The starting design is a 72-residue helical minibinder that lays its second and third helices against a LuxR-family regulatory protein from Mycobacteriales.

Target sequence: MSTTLNHLLHRPHAPRPRITAATAALQAPVARPALIRPTLSAREIEVLLRWLHCDSKSAVAADMYLSLGTVNTHLARIRAKYAQVGRAAPTKAALVARAVQDGLISIDEL

Starting binder sequence: PPSPAEALERERRRTRASFERHAREQRRQGLTEDDVAALRDVVEDFVLAGDFEKFRKLMRVMDKLAREVAAQ

Predicted starting complex, target first:
């Protein structure tokens, strides 16, 4: 107990400590838990970025020469993929947050 | 007078509290707990980096998006 505790100094907010000697040595580049990025297709990324920069889905559809139904289908797939990796984004606000986290946009662009 | 480190931590605390007040208001208007969790992650990144201007920009973006929903 005492020897192991020297390596487990952290706030005990979880039942299982994540801190080990190896984990402590690897924590320098992470300010928060590592993020799992969804696997978005190139087209899904394009639709996402256009959506985040537009005021309406009709504007996205017009700008990309897509039907509104196709825009909605892509956005639904994007949301499903984020939910699948535990990073649900049911609204445009959450999609902004996820895109900023993933380096797809800067908040300053919006 | 507070040290620079103390002033920074006070600003971080204020920023987090401001976000939580804003998020509670947005929750009444349809924002879900998952939405708030995603936004909180980004706010924490800005707070840790000391990017308080980016935090304020995010809050303006959240307000803009709320108005877009209301206007349909």
């Amino acid at each position: 107990m005492s020897t192991t505790l020297n390596h487990l100094l952290h706030r005990p907010h979880a039942p299982r400590p994540r801190i080990t000697a190896a984990t402590a040595a690897l924590q320098a580049p992470v300010a928060r838990p590592a993020l799992i990025r969804p696997t978005l297709s190139a087209r899904e990324i394009e639709v996402l970025l256009r959506w985040l920069h537009c005021d309406s889905k009709s504007a996205v559809a017009a700008d990309m020469y897509l039907s509104l139904g196709t825009v909605n289908t892509h956005l639904a797939r994007i949301r499903a993929k984020y939910a699948q990796v535990g990073r649900a984004a049911p609204t445009k606000a959450a999609l902004v947050a996820r895109a900023v986290q993933d380096g797809l946009i800067s908040i300053d662009e919006l | 007078p507070p040290s620079p480190a103390e002033a920074l931590e006070r600003e971080r605390r204020r920023t987090r509290a401001s976000f939580e007040r804003h998020a509670r208001e947005q929750r009444r208007q349809g924002l879900t707990e998952d939405d708030v969790a995603a936004l909180r992650d980004v706010v924490e990144d800005f707070v840790l980096a000391g990017d308080f201007e980016k935090f304020r920009k995010l809050m303006r973006v959240m307000d803009k998006l709320a108005r877009e929903v209301a206007a349909q």

Binder helix 2 runs along target P90, T91, A94 and A97 and forms salt bridges with target R32 and R98. Helix 3 covers target I107 and L110 and reaches K92 and A93. All structures here, and all verdicts on whether binding rises, falls or holds, are computed rather than measured. Each variant is made from the parent, the best design so far, and mutations always name binder residues.

Problem: Binder A38 rests against target A94 and R98, and binder L65 against target K92 and A93. What does A38E/L65V do?

Solution: The calculation strongly disfavors it and finds no reliable placement for the binder. Glutamate may crowd the space alanine occupies, or the shorter valine may weaken helix 3's packing.

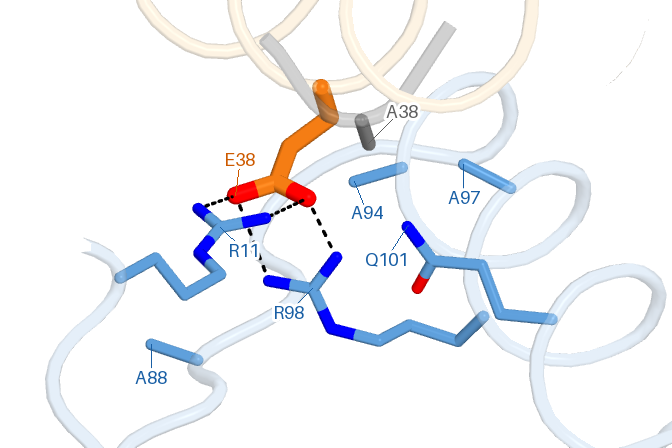
A38E near target A94, A97 and R98, with the old side chain gray, the new one orange and target residues blue. Each close-up shows one of several predicted models, with close polar atoms joined by dashes; the description keeps to bonds found in a majority of the models.

Problem: Binder D35 hydrogen-bonds to target T91 and touches P90 and A94, while binder L65 meets target K92 and A93. How does D35W/L65Q fare?

Solution: Predicted affinity decreases sharply. W35 loses the hydrogen bonds, Q65 loses target A93, and the binder shifts, breaking its salt bridge to target R98. Tryptophan probably cannot replace aspartate as a compact hydrogen-bond acceptor, though the polar glutamine may also cost packing.

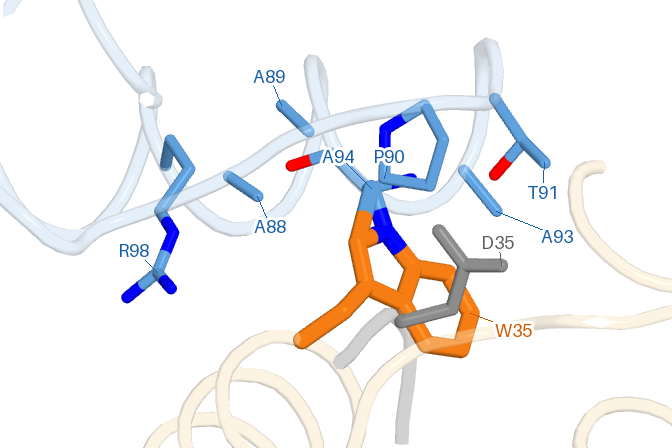
D35W beside target P90, T91 and A94.

Problem: Binder D45 forms a salt bridge with target R32, and binder K64 with target D55. What follows from D45Y/K64R?

Solution: The variant is disfavored by the calculation. Both bridges disappear as the binder moves: Y45 only grazes target A25 and R32, and R64 brushes target L52 and L110. The lost charge pairing is a likely cause.

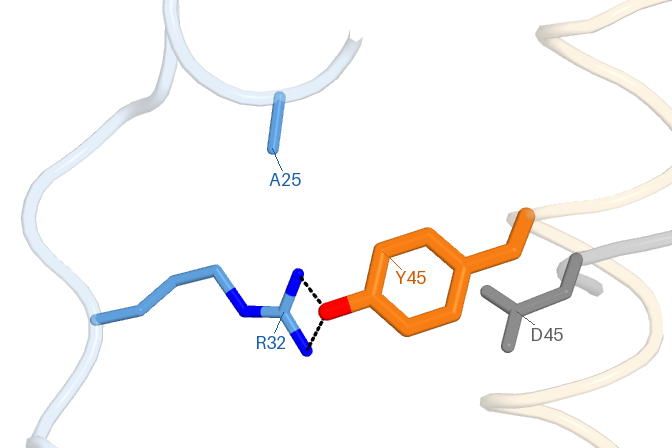
D45Y with target A25 and R32.

Problem: Binder V42 contacts target A97 and Q101, and binder V61 contacts target I107 and L110. What is the effect of V42Q/V61W?

Solution: Predicted affinity falls steeply, and no trustworthy complex emerges. A polar glutamine and a bulky tryptophan may each fit poorly where a small hydrophobic side chain sat.

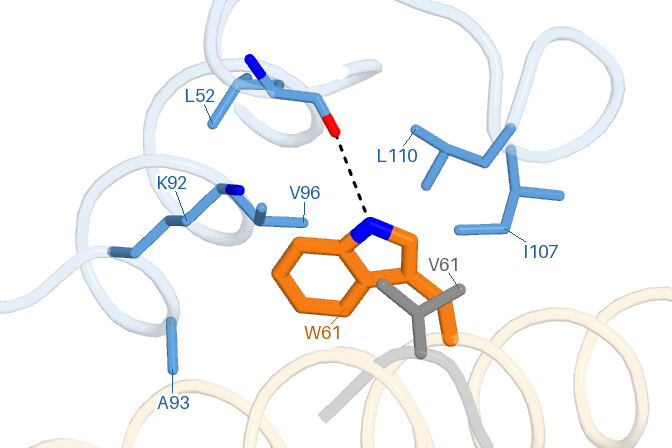
V61W among target A93, V96, I107 and L110.

Problem: Binder D45 pairs with target R32, while binder K54 lies against target I107. How does D45P/K54E compare with the parent?

Solution: It is heavily disfavored by the calculation. P45 makes no lasting contact, and E54 brings a negative charge near target D108. Repulsion, the missing salt bridge and proline's tendency to disrupt a helix could all contribute.

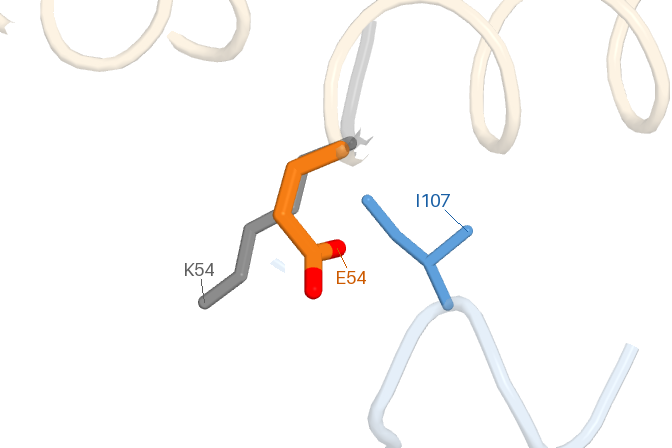
K54E near target I107, with the parent overlaid on the variant's pose.

Problem: In helix 3, binder L58 touches target I107, and binder L65 touches target K92 and A93. What happens with L58I/L65K?

Solution: There is a large decrease in predicted affinity, with no dependable binding pose. Lysine would put positive charge beside target K92, and beta-branched isoleucine may suit the helix less well than leucine.

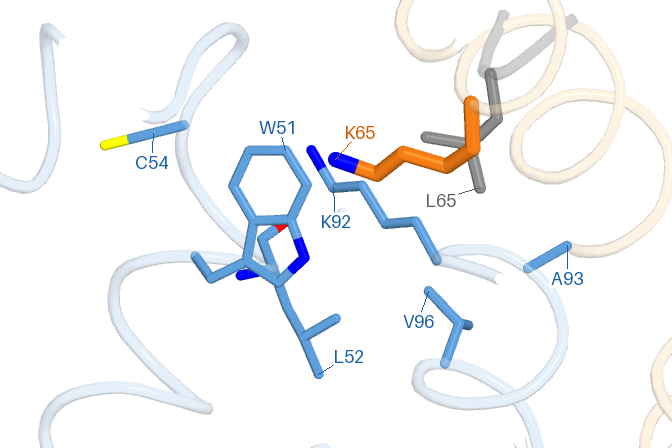
L65K near target K92, A93 and V96, with the variant overlaid on the parent's pose.

Problem: Binder L58 and V61 share target I107, and V61 also reaches target L110. What does L58I/V61W do?

Solution: The calculation disfavors it by a wide margin. I58 keeps target I107, but W61 trades it for A93 and V96 while retaining L110. The binder shifts and its L39 leaves target A97, suggesting that the large ring gains contacts by displacing others.

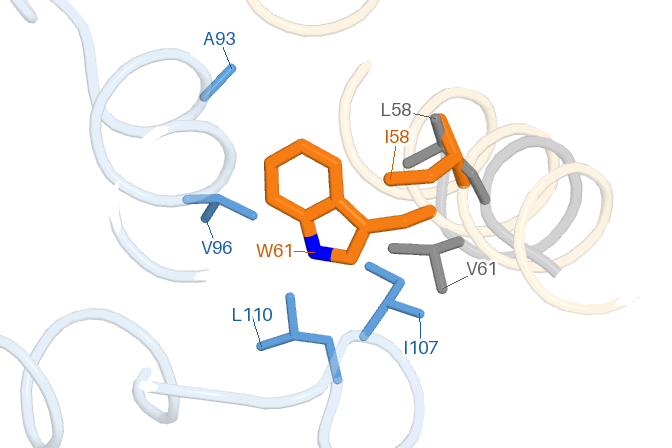
L58I/V61W with target A93, V96, I107 and L110, the parent overlaid on the variant's pose.

Problem: Binder F46 leans on target I107, while G50, in a binder loop, has no regular partner. How does F46Y/G50A fare?

Solution: Predicted affinity increases, and this variant becomes the parent. Y46 keeps target I107 and A50 stays free, but the binder resettles so that its K57 reaches target D108 and its L65 reaches target V96. Alanine may stiffen the loop, or tyrosine may suit a partly exposed edge; their effects are not separated.

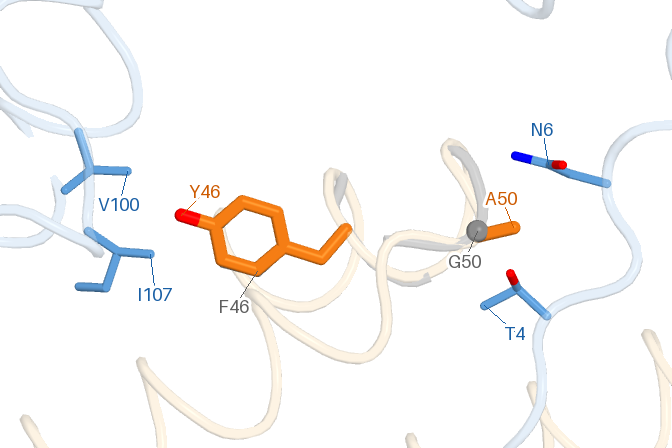
F46Y/G50A with target T4, N6, V100 and I107, the earlier binder overlaid on the variant's pose.

Problem: Binder K64 now hydrogen-bonds to the backbone of target L110, and binder L65 contacts target K92, A93 and V96. What comes of K64R/L65V?

Solution: Predicted affinity decreases. R64 preserves the hydrogen bond, but V65 no longer reaches target V96. Valine may be too short here, although arginine could share the cost.

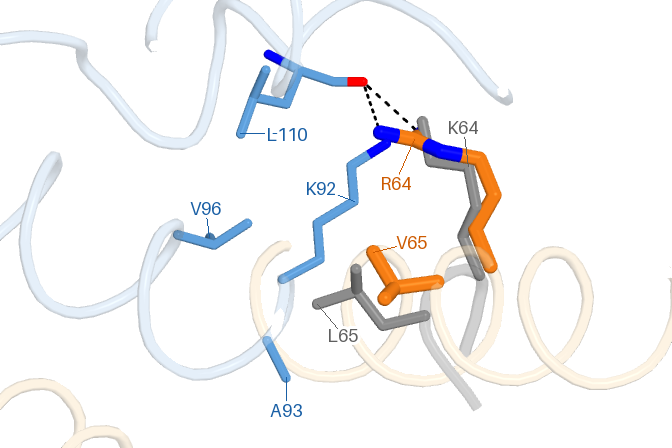
K64R/L65V with target K92, A93, V96 and L110.

Problem: Binder E11, in helix 1, has no steady partner, whereas binder E68 forms a salt bridge with target K92. What about E11H/E68N?

Solution: This pair is strongly disfavored by the calculation. Neither new residue holds on to the target, and binder L65 slips off target V96. Losing the salt bridge is the likeliest explanation.

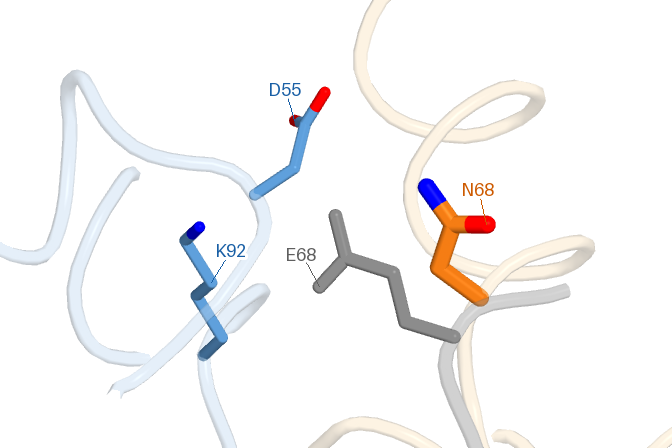
E68N with target D55 and K92.

Problem: Binder Y46 touches target I107, and binder loop residue D51 makes no consistent contact. How does Y46F/D51E compare?

Solution: Predicted affinity drops. F46 touches both target V100 and I107, yet the contacts that binder K57 and L65 gained with F46Y/G50A vanish. This hints that tyrosine supports that arrangement, though D51E clouds the comparison.

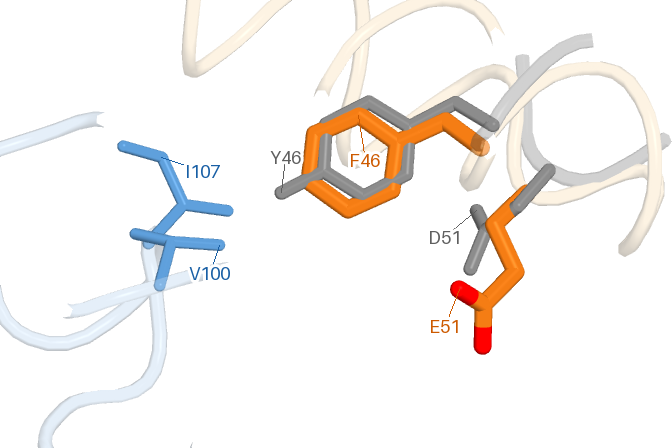
Y46F/D51E with target V100 and I107.

Problem: Binder R12 has no stable target contact, and binder D41 now makes a backbone hydrogen bond with target R32. What does R12K/D41E do?

Solution: It is favored by the calculation and becomes the parent. K12 remains unengaged, while E41 keeps the bond to target R32 and adds a salt bridge with R98 and a hydrogen bond to Q101. Glutamate's extra reach plausibly helps, but it is not tested alone.

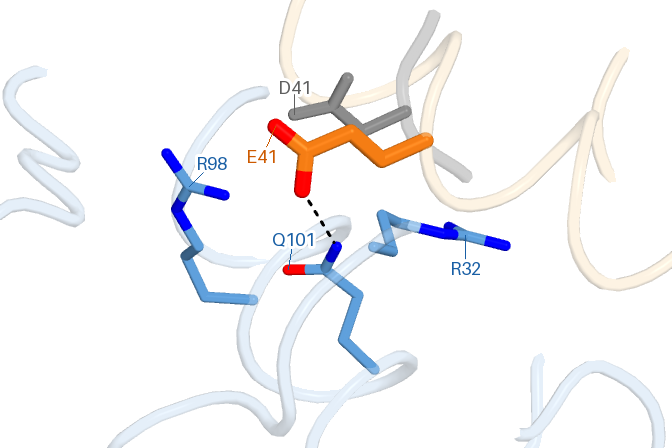
D41E with target R32, R98 and Q101.

Problem: Binder E41 engages target R32, R98 and Q101, and binder K57 lies along target I107 and D108. What results from E41D/K57A?

Solution: Predicted affinity is essentially unchanged, and the parent stays. D41 only skims target R32 and Q101, and A57 keeps just target I107. The thinner contacts do not explain the tie, which cautions against crediting E41 alone for the previous gain.

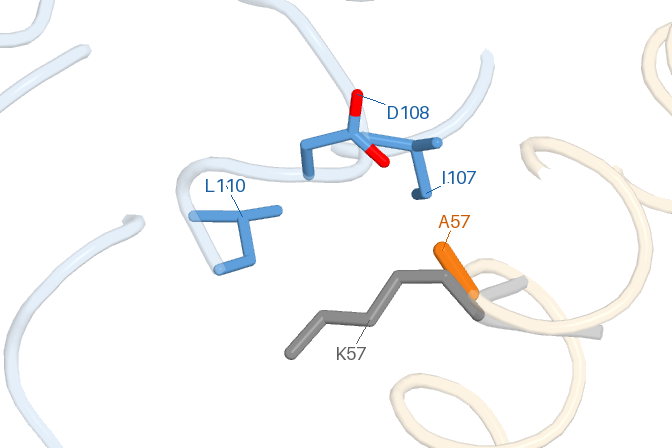
K57A with target I107, D108 and L110.

Problem: Neither binder K12 in helix 1 nor binder M62 in helix 3 consistently touches the target. How does K12R/M62Y fare?

Solution: Predicted affinity decreases greatly. R12 stays free, while Y62 contacts target A93 and V96 and hydrogen-bonds to the backbone of A93 and A97. Binder L39 loses target A97, so the ring may be wedging into an occupied space.

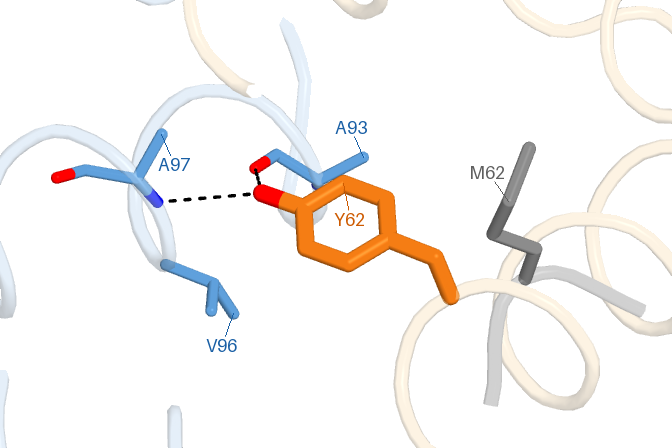
M62Y with target A93, V96 and A97.

Problem: Binder V42 sits on target A97 and Q101, and binder L65 on target K92, A93 and V96. What is the effect of V42W/L65M?

Solution: The calculation strongly disfavors it. M65 keeps the same partners, and W42 spreads over target V96, A97, V100 and I107. Binder L39 and V61 lose target A97 and I107 respectively, probably because tryptophan crowds them out.

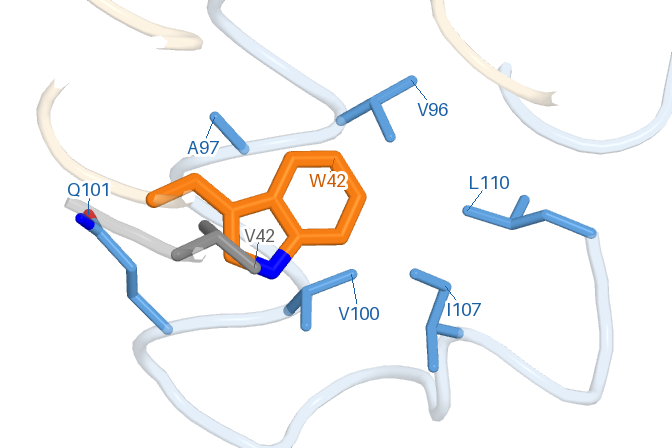
V42W among target V96, A97, V100 and I107.

Problem: Binder L39 rests on target A97, while binder V69 has no regular partner. What happens with L39A/V69A?

Solution: Predicted affinity holds about level, and the parent is kept. A39 scarcely reaches target A97, and the salt bridge to target K92 is lost. New contacts from binder L31, D34 and D35 to target A93, P90 and A94 may compensate.

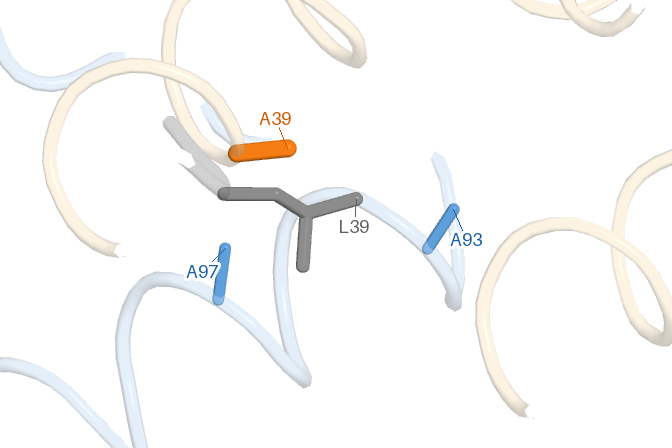
L39A with target A93 and A97.

Problem: Binder L39 touches target A97, and binder E41 bonds with target R32, R98 and Q101. How does L39Y/E41L compare?

Solution: A steep decrease in predicted affinity follows. Y39 contacts target A93 and A97 and hydrogen-bonds to the A93 backbone, but L41 merely brushes target Q101. Salt bridges to target D108 and K92 also break. Removing the acid beside the target's arginines probably hurts, though tyrosine may contribute.

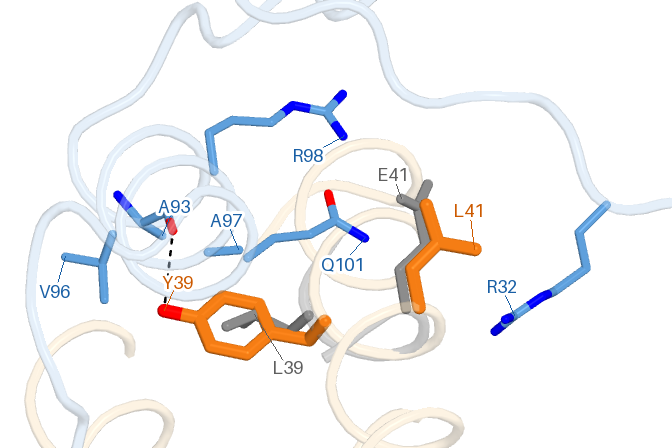
L39Y/E41L with target R32, A93, A97, R98 and Q101.

Problem: Binder A38 now only grazes target A97 and R98, while binder L39 sits against target A97. What does A38I/L39F do?

Solution: The calculation finds little difference, so the parent stands. I38 contacts target A94, A97 and R98, and F39 contacts target A93, V96 and A97. These gains may be offset as binder V42 leaves target A97 and binder K54 loses its salt bridge with target D108.

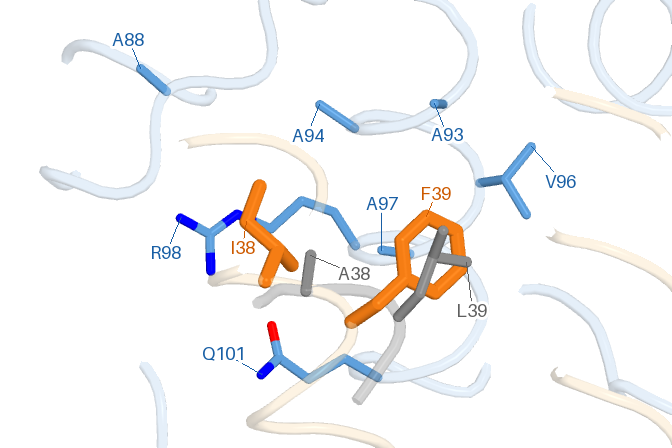
A38I/L39F with target A93, A94, V96, A97 and R98.

The best design overall carries R12K/D41E/F46Y/G50A and is strongly favored over the starting design by the calculation.

Final binder sequence: PPSPAEALEREKRRTRASFERHAREQRRQGLTEDDVAALREVVEDYVLAADFEKFRKLMRVMDKLAREVAAQ

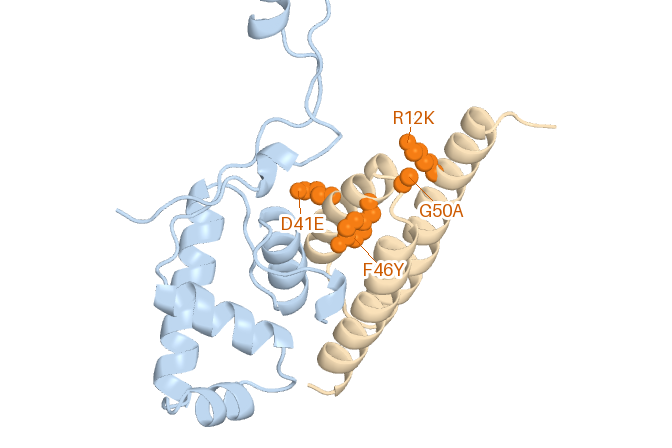
The final complex, with the target pale blue, the binder pale orange and the R12K/D41E/F46Y/G50A side chains as orange spheres.

The predictions favor a binder with a closely fitted hydrophobic center. Binder L39 and V42 cover target A97; binder Y46, L58 and V61 gather around target I107; and binder L65 spans target K92, A93 and V96. Modest aliphatic side chains appear best at binder positions 42 and 61, and leucine at 65, while position 39 tolerates alanine or phenylalanine in the pairings tried.

Around that center, the predictions favor complementary polar groups: binder D35 at target T91, acids at binder 41 and 45 facing target R98 and R32, binder K54 near target D108, and binder E68 opposite target K92. Because the mutations come in pairs, each single preference is an inference. With that caution, the calculation argues against large aromatics at binder 35, 42, 61 and 62 even when they make new contacts, shorter or polar residues at 65, proline at 45, an acid at 54, and removing the negative charge at 41, 45 or 68.